The target was a ferredoxin from Alphaproteobacteria, one of a family of small iron-sulfur electron carriers. The site spanned several strands and their adjoining loops, with exposed hydrophobic side chains bordered by polar and charged ones.

Target sequence: MTRLVFIEPSGNRCEIDAADGESVMQAATAKGIAGIDAECGGSCMCATCHCLVVDAVNPLPDMQSAEADTLEFTAHQMHDNSRLTCQLTVTPTMDGTVFQVIGR

Starting nanobody (VHH) sequence: QVQLVQSGGGLVQAGGSLRLSCAASVRLSDLALMGWYRQAPGKQRELVADIYANGDTLYADSGKGRFTISRDNAKNTVYLQMNRLKPEDTAVYYCHAVDRGESSEDAWGQGTQVTVSS

Here is the predicted structure of the unmutated complex.
């Protein structure tokens, strides 16, 4: 289990224990984190699982071109630390990562 | 424990400006983010603006183009400049911060009332 922290759109801080091997989006939605949606089922065609990586102990995996394209052309606001959480697989190296939920 | 002390706020006529301040008990470099939320009566608390450790900013649509978040690292203080205020901006404004590192604990300021009269 890997500990992930989410800041919901209301500012509420939520800490969850996520199973290694599932996507960050899957873990967040299973725990009821507000503002994260799986509109396209994690197919990387929408930005409803968009979060900012606010703090991370270890670097997250590099963004693939499909993720970058979706963020650039579909997300309401793209930032340097934007990620689609459906494209992030939970691993122990993510322990303590803090996400700001954006949603689109 | 990070402590946040807010100042500013009050009553202003529509079209006016206010600057809110939030002083942190720690260096801003020790925080992953600081930001402002607001809550109007009968509404859910909502983001107004965030500023992150790297200096990047995020603005909610409601205040975009009118509100500016900034920081003064020497004073451990974050500001929200609010221009062209509307009655819809009437709310209690809260400063928020998230600590960096293993704990990732957050802290909230005490809240300040902003009232915009028509």
């Amino acid at each position: 289990m890997t500990r992930l922290v989410f800041i919901e759109p209301s500012g509420n801080r939520c800490e969850i224990d996520a199973a290694d091997g599932e996507s960050v989006m899957q873990a967040a939605t299973a725990k009821g984190i507000a503002g994260i949606d799986a509109e396209c089922g994690g197919s990387c065609m929408c930005a409803t699982c968009h979060c900012l990586v606010v703090d991370a102990v270890n670097p997250l995996p590099d963004m693939q071109s499909a993720e970058a394209d979706t963020l650039e052309f579909t997300a309401h606001q793209m930032h340097d630390n934007s990620r689609l959480t459906c494209q992030l697989t939970v691993t122990p190296t993510m322990d303590g990562t803090v996400f700001q939920v954006i949603g689109r | 424990q990070v402590q946040l002390v807010q100042s500013g706020g009050g009553l202003v006529q529509a079209g006016g400006s206010l600057r809110l301040s939030c002083a942190a008990s720690v260096r801003l470099s020790d925080l992953a983010l600081m930001g402002w939320y607001r809550q109007a009566p009968g509404k859910q608390r909502e983001l107004v603006a965030d500023i992150y450790a790297n200096g990047d900013t995020l603005y909610a649509d409601s205040g975009k183009g009118r509100f500016t978040i900034s920081r003064d690292n020497a004073k451990n203080t974050v500001y929200l400049q609010m221009n062209r205020l509307k009655p819809e901006d009437t709310a209690v404004y809260y400063c928020h911060a998230v600590d960096r590192g293993e704990s990732s604990e957050d802290a909230w300021g005490q809240g300040t009332q902003v009232t915009v009269s028509s």

All structures and binding outcomes described here were predicted by computer, and none was measured. Numbering is sequential along each chain and follows no antibody scheme. Every swap was made in the binder.

At the start, the binder's CDR1 lay against target V54 and D55, and CDR2 against target L52, V54, H79 and I102. The CDR3 backbone hydrogen-bonded to target R3, R13 and D55, while framework residues met target S10 to N12.

## Candidate 1

Together, L58I, V98L, R100Q and E105T were predicted to weaken binding relative to the starting design. Binder residue 58 stayed against target H79 but exchanged target I102 for L52, while binder residue 98 shifted from target I7 to target V98. The other swapped residues remained peripheral. Hydrogen bonds to target Q100 appeared elsewhere, but evidently did not compensate.

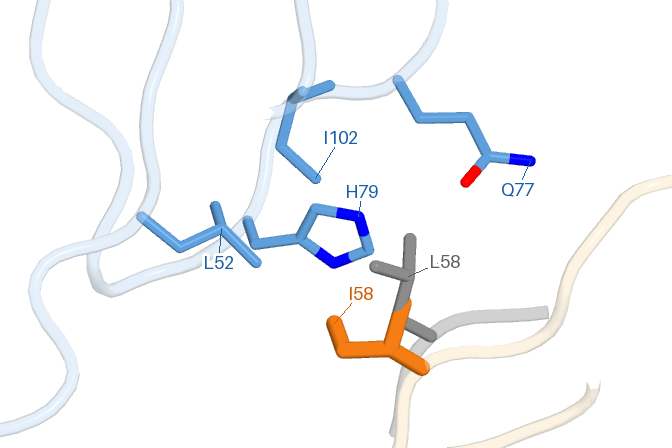
L58I beside target L52, H79 and I102, with the old side chain gray, the new one orange and target residues blue. Dashes in these pictures mark polar contacts in a single prediction; only those that persist from model to model count as bonds in the text.

## Candidate 2

A32W with G101R was predicted to impair binding severely. Binder A32 had rested against target D55, which also hydrogen-bonded to the backbone of binder G101. The variant could not be placed reliably, so crowding by the much larger side chains is only a plausible explanation.

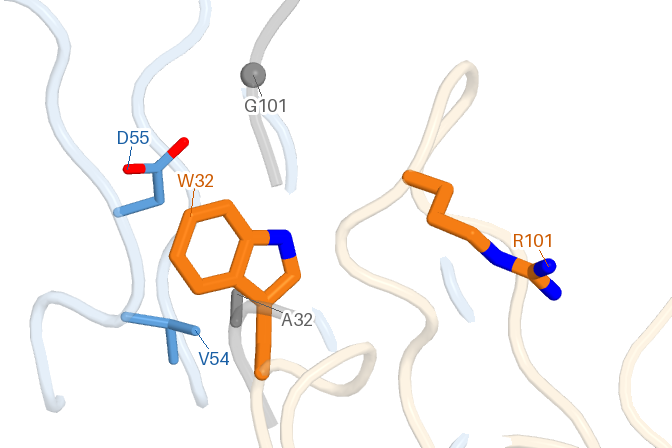
A32W and G101R near target V54 and D55.

## Candidate 3

The combination of Y52Q, D56H, G101Y and S103D was predicted to be harmful. Binder Q52 traded hydrophobic packing for a hydrogen bond to target N81, binder H56 met target D80, and binder D103 formed a salt bridge with target R3. However, the backbone bonds from binder residues 101 and 102 to target D55 and R3 disappeared, which may have outweighed those gains.

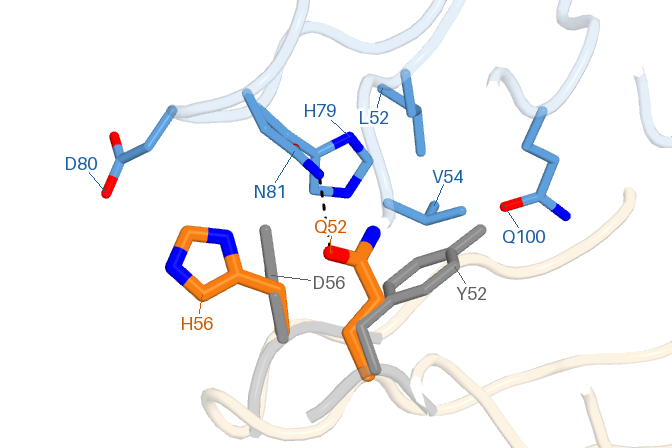
Y52Q and D56H with target L52, V54, D80 and N81.

## Candidate 4

Pairing A32W with Y52L was predicted to weaken binding greatly, and the starting design remained the best so far. The original alanine had contacted target D55, and the tyrosine target L52 and V54. No trustworthy complex emerged for comparison. Candidate 2 shared both A32W and this behavior, casting suspicion on tryptophan without isolating it.

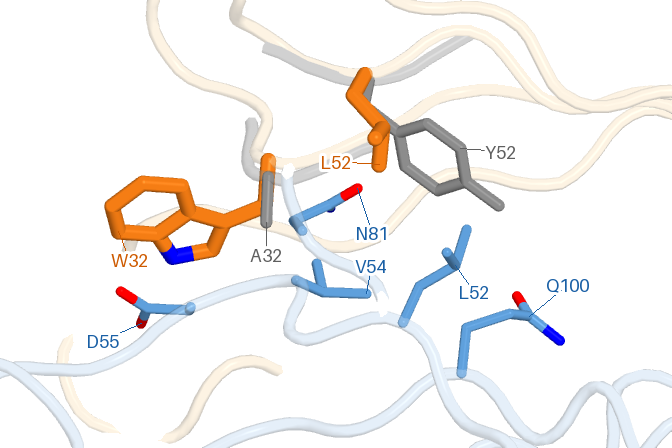
Y52L and A32W near target L52, V54 and D55.

## Candidate 5

Y52Q with D56E was predicted to strengthen binding, and both swaps were carried forward. Binder Q52 gave up the tyrosine's packing against target L52 and V54 to hydrogen-bond with target N81. Whereas binder D56 had only grazed target D80, E56 bonded to target H79 and the D80 backbone. Binder D50 also gained a bond to target Q100. Glutamate's extra reach may have let it engage this polar loop despite the nearby negative charge, although neither swap was tested alone.

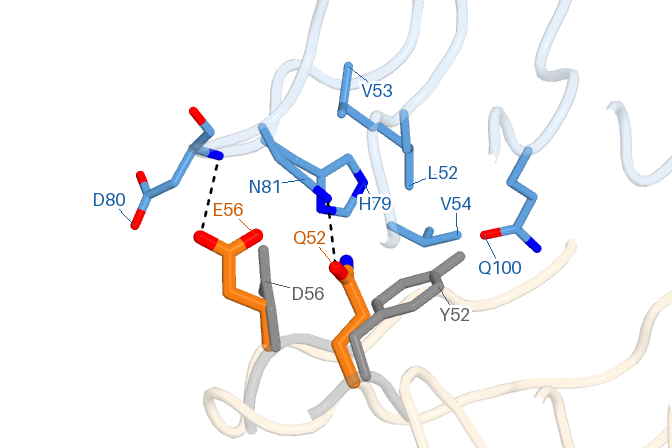
Y52Q and D56E with target L52, H79, D80 and N81.

## Candidate 6

Against the new best design so far, L58F, V98P, D99T and S103T were predicted to be very harmful. Binder F58 spread across target Q77, H79 and I102, while binder P98 preserved contact with target I7. Binder T99 gained hydrogen bonds to target R13 as binder residue 103 lost its own. Bonds from binder D50 to target Q100 and binder G101 to target D55 also vanished, suggesting an unfavorable shift across the interface.

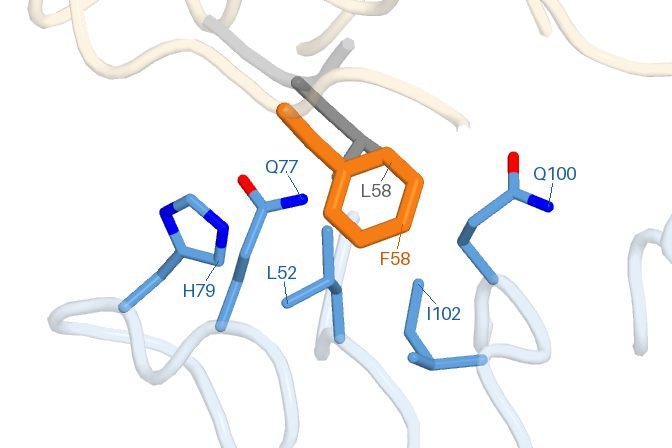
L58F among target Q77, H79 and I102.

## Candidate 7

Introducing R100Y and S104F was predicted to impair binding sharply. Both positions had been marginal contacts. Both rings now lay against target D55, and binder F104 also reached target V98 and made a backbone bond to target R13. Binder A32 and G101 lost their hold on target D55, so the rings may have displaced more useful interactions.

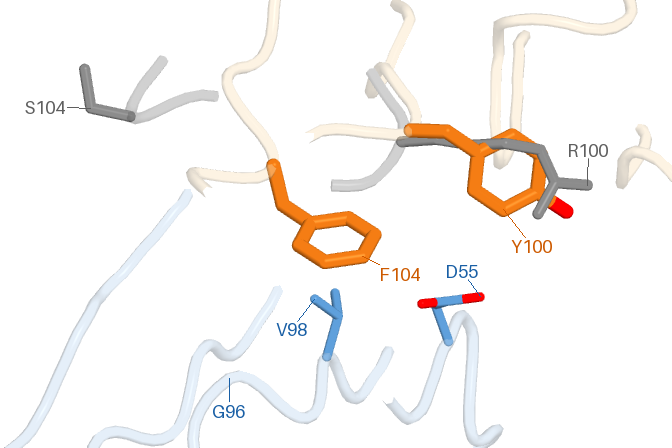
S104F and R100Y near target D55, G96 and V98, with the old binder superimposed on the new pose.

## Candidate 8

The single swap S104G was predicted to improve binding and joined the best design so far. Serine had only skimmed target R13 and E15, whereas glycine made a backbone hydrogen bond to R13, though binder L33 lost its packing against target V54. Phenylalanine had formed that bond too, so glycine's advantage probably lay in allowing it without added bulk or backbone strain.

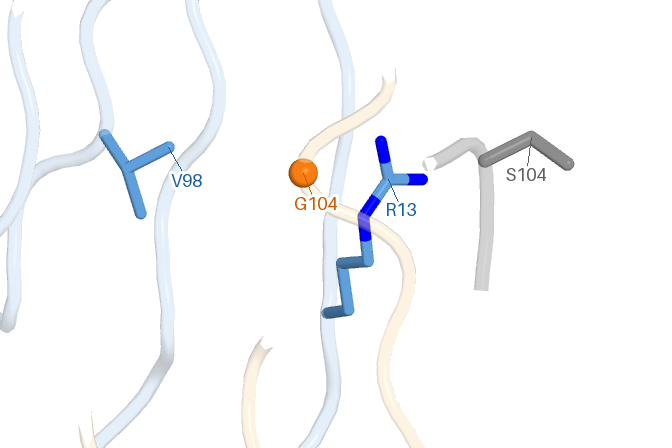
S104G near target R13 and V98, with the old binder superimposed on the new pose.

## Candidate 9

On its own, L58F was predicted to weaken binding substantially. Leucine had made only glancing contacts here, while phenylalanine pressed against target Q77, H79 and I102. Meanwhile, binder D61 lost its hydrogen bond to target H76 and its salt bridge with target R104. The ring may have bought local packing by pushing the neighboring framework away.

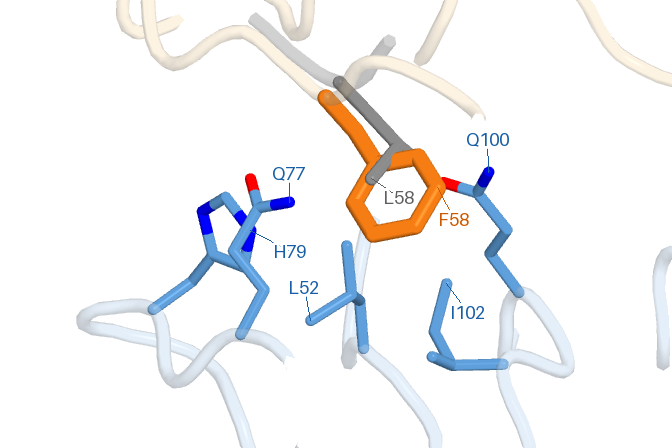
L58F with target L52, Q77, H79 and I102.

## Candidate 10

D99S plus D106W was predicted to impair binding. Binder residue 99 remained at the fringe of target D55. Binder W106 kept contact with target R13 and extended to I7 and N12, while binder V98 came away from target I7. Removing acidic side chains from a loop beside the positively charged target R13 may have cost more than the new packing returned.

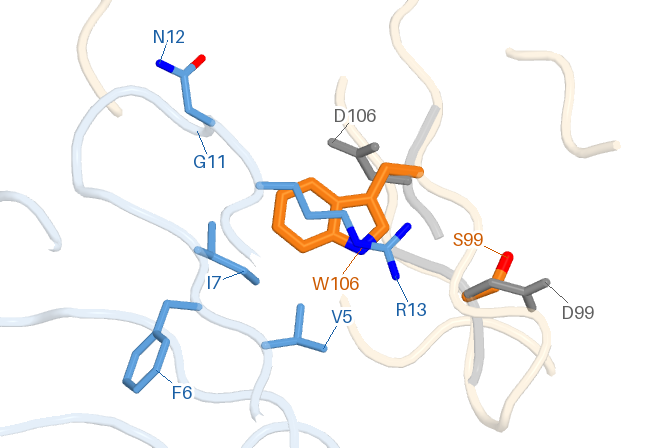
D106W and D99S with target I7, N12 and R13.

## Candidate 11

The swaps A32K and Q52N were predicted to be harmful. Binder K32 added a salt bridge with target D55, but the backbone of binder G101 lost its bond to that residue. Binder N52, shorter than glutamine by a methylene, no longer hydrogen-bonded to target N81. The new charge pair apparently could not make up for these losses.

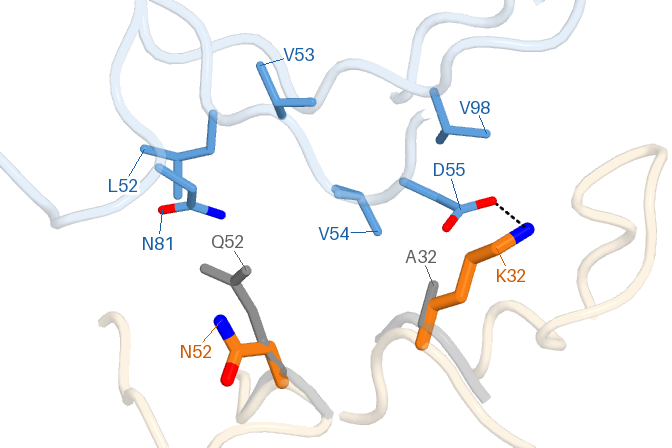
A32K and Q52N with target V54, D55 and N81.

## Candidate 12

Binding was predicted to weaken with L58I, R100Q, E102D and D106T. Binder I58 settled against target L52 and H79, and contacts at binder positions 100 and 106 changed little. Binder residue 102 lost its backbone bond to target R3, and binder D61 its salt bridge with target R104. These polar losses could explain the result, but no individual swap could be blamed.

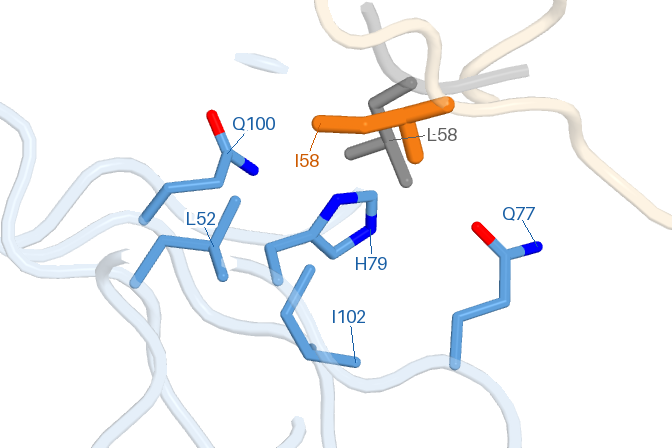
L58I near target L52, H79 and Q100.

## Candidate 13

Combining Q52L with G104A was predicted to impair binding. Binder L52 made hydrophobic contact with target L52 but could not keep the hydrogen bond to target N81, and binder D50 lost its bond to target Q100. Binder A104 retained the backbone bond to target R13. The contacts therefore pointed toward CDR2, though a cost from alanine could not be excluded.

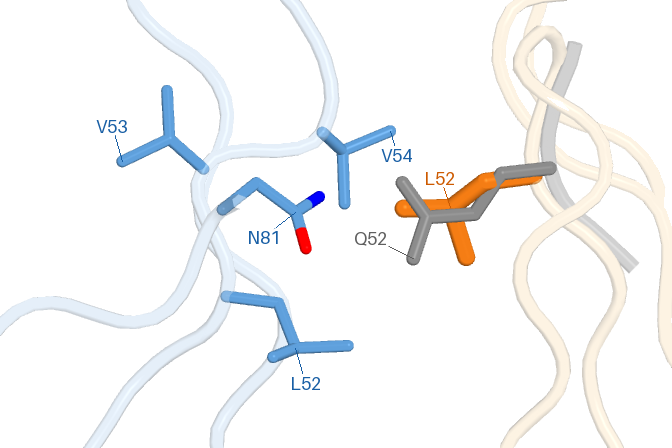
Q52L beside target L52, V54 and N81.

## Candidate 14

L33H and D50L were jointly predicted to be harmful. Binder residue 33, previously a faint contact, now lay against target V54 and hydrogen-bonded to target Q100, while binder L50 gave up the aspartate's bond to that glutamine. Contacts from binder A32 to target D55 and binder D61 to target H76 were also lost, suggesting that the exchange disturbed the wider fit.

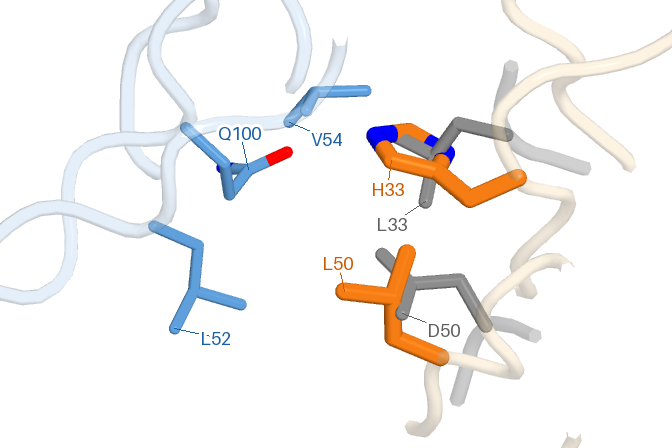
L33H and D50L with target L52, V54 and Q100.

## Candidate 15

A32S alone was predicted to be harmless, leaving binding about the same. Serine rested against target D55 as alanine had, consistent with room for a small hydroxyl group. Candidate 8 remained the best design so far.

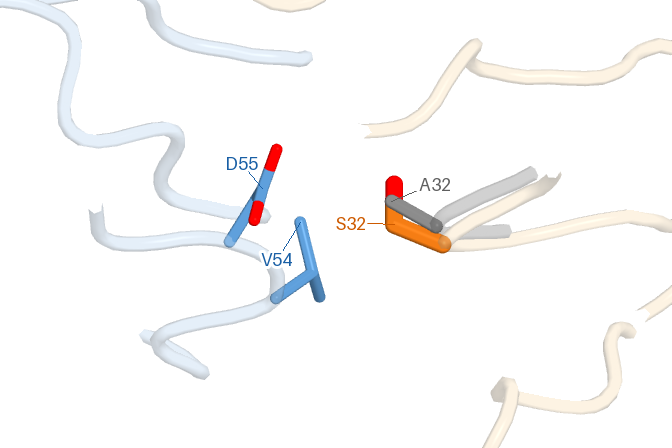
A32S beside target V54 and D55.

## Candidate 16

The set A32S, A53P, T57L and L58V was predicted to be helpful, and all were carried forward. Binder S32, L33 and P53 gained packing against target V54, and binder V58 settled against target H79, while binder L57 stayed peripheral. Binder Q52 added contact with target L52 and a hydrogen bond to target Q100, though binder V98 loosened from target I7. Since A32S alone had been neutral, the gain probably required the CDR2 swaps, perhaps through closer coverage of the hydrophobic patch.

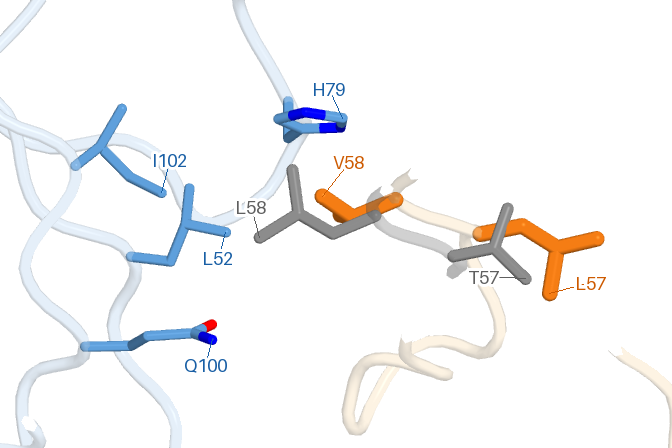
L58V and T57L near target L52, H79 and I102.

## Candidate 17

E56N, H96L, V98F and R100Q together were predicted to weaken binding greatly. The shorter binder N56 lost glutamate's hydrogen bonds to target H79 and D80. Binder F98 gained packing against target I7, R13 and V98, but binder S32 and G101 lost their contacts with target D55. Binder positions 96 and 100 stayed marginal. The lost polar anchors, crowding by the ring, or both may have been responsible.

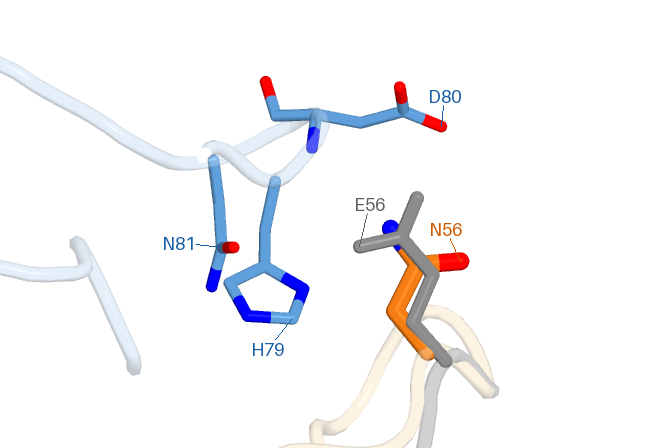
E56N beside target H79, D80 and N81.

## Candidate 18

H96I with R100K was predicted to impair binding severely. Binder H96 had only brushed target I7 and G11, and binder R100 target D55. The variant's placement was uncertain, and those faint earlier contacts did not explain so large an effect.

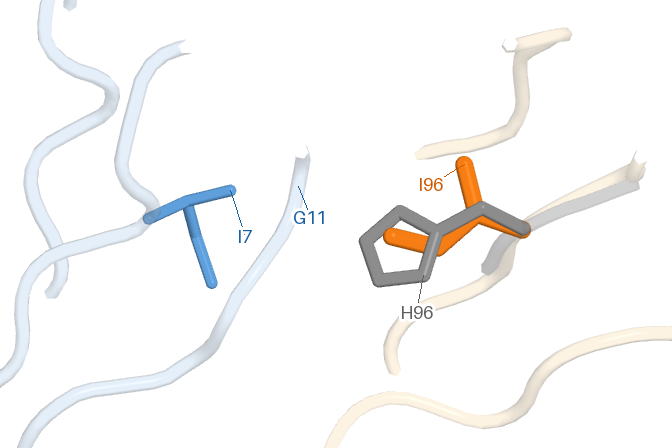
H96I near target I7 and G11, with the variant superimposed on the earlier design's pose.

## The final design and the target's preferences

Candidate 16 was the best overall and was predicted to bind far more strongly than the starting design, with a confidently modelled interface. It carried A32S, Y52Q, A53P, D56E, T57L, L58V and S104G.

Final sequence: QVQLVQSGGGLVQAGGSLRLSCAASVRLSDLSLMGWYRQAPGKQRELVADIQPNGELVYADSGKGRFTISRDNAKNTVYLQMNRLKPEDTAVYYCHAVDRGESGEDAWGQGTQVTVSS

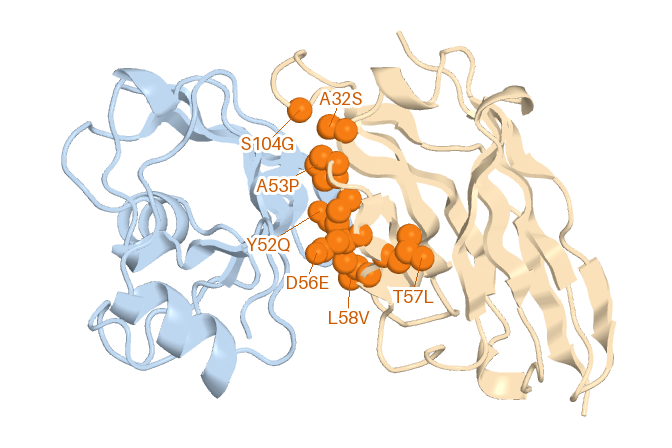
The whole final complex, with the target pale blue, the binder pale orange and side chains that differ from the start as orange spheres.

The predictions favored polar CDR2 side chains with enough reach to form hydrogen bonds: binder D50 to target Q100, binder Q52 to target N81 and Q100, and binder E56 to target H79 and the D80 backbone. Beside these, they favored modestly sized packing residues, with binder S32, L33 and P53 around target V54 and binder V58 against target H79. Most of these preferences came from combined swaps.

In CDR3, the favored hydrogen bonds came mainly from the backbone, with binder G101 engaging target D55 and binder S103 and G104 engaging target R13, against which binder D106 also lay. Framework residues Y37, R45 and W108 held the target's S10 to N12 turn but were never varied.

The predictions argued most directly against phenylalanine at binder position 58. More tentatively, they disfavored bulk at binder positions 32, 101 and 104, shorter or nonpolar replacements for the CDR2 hydrogen-bonding residues, and changes to binder H96, V98 or R100. Overall, they favored a close fit that preserved existing hydrogen bonds over large rings or new salt bridges gained at their expense.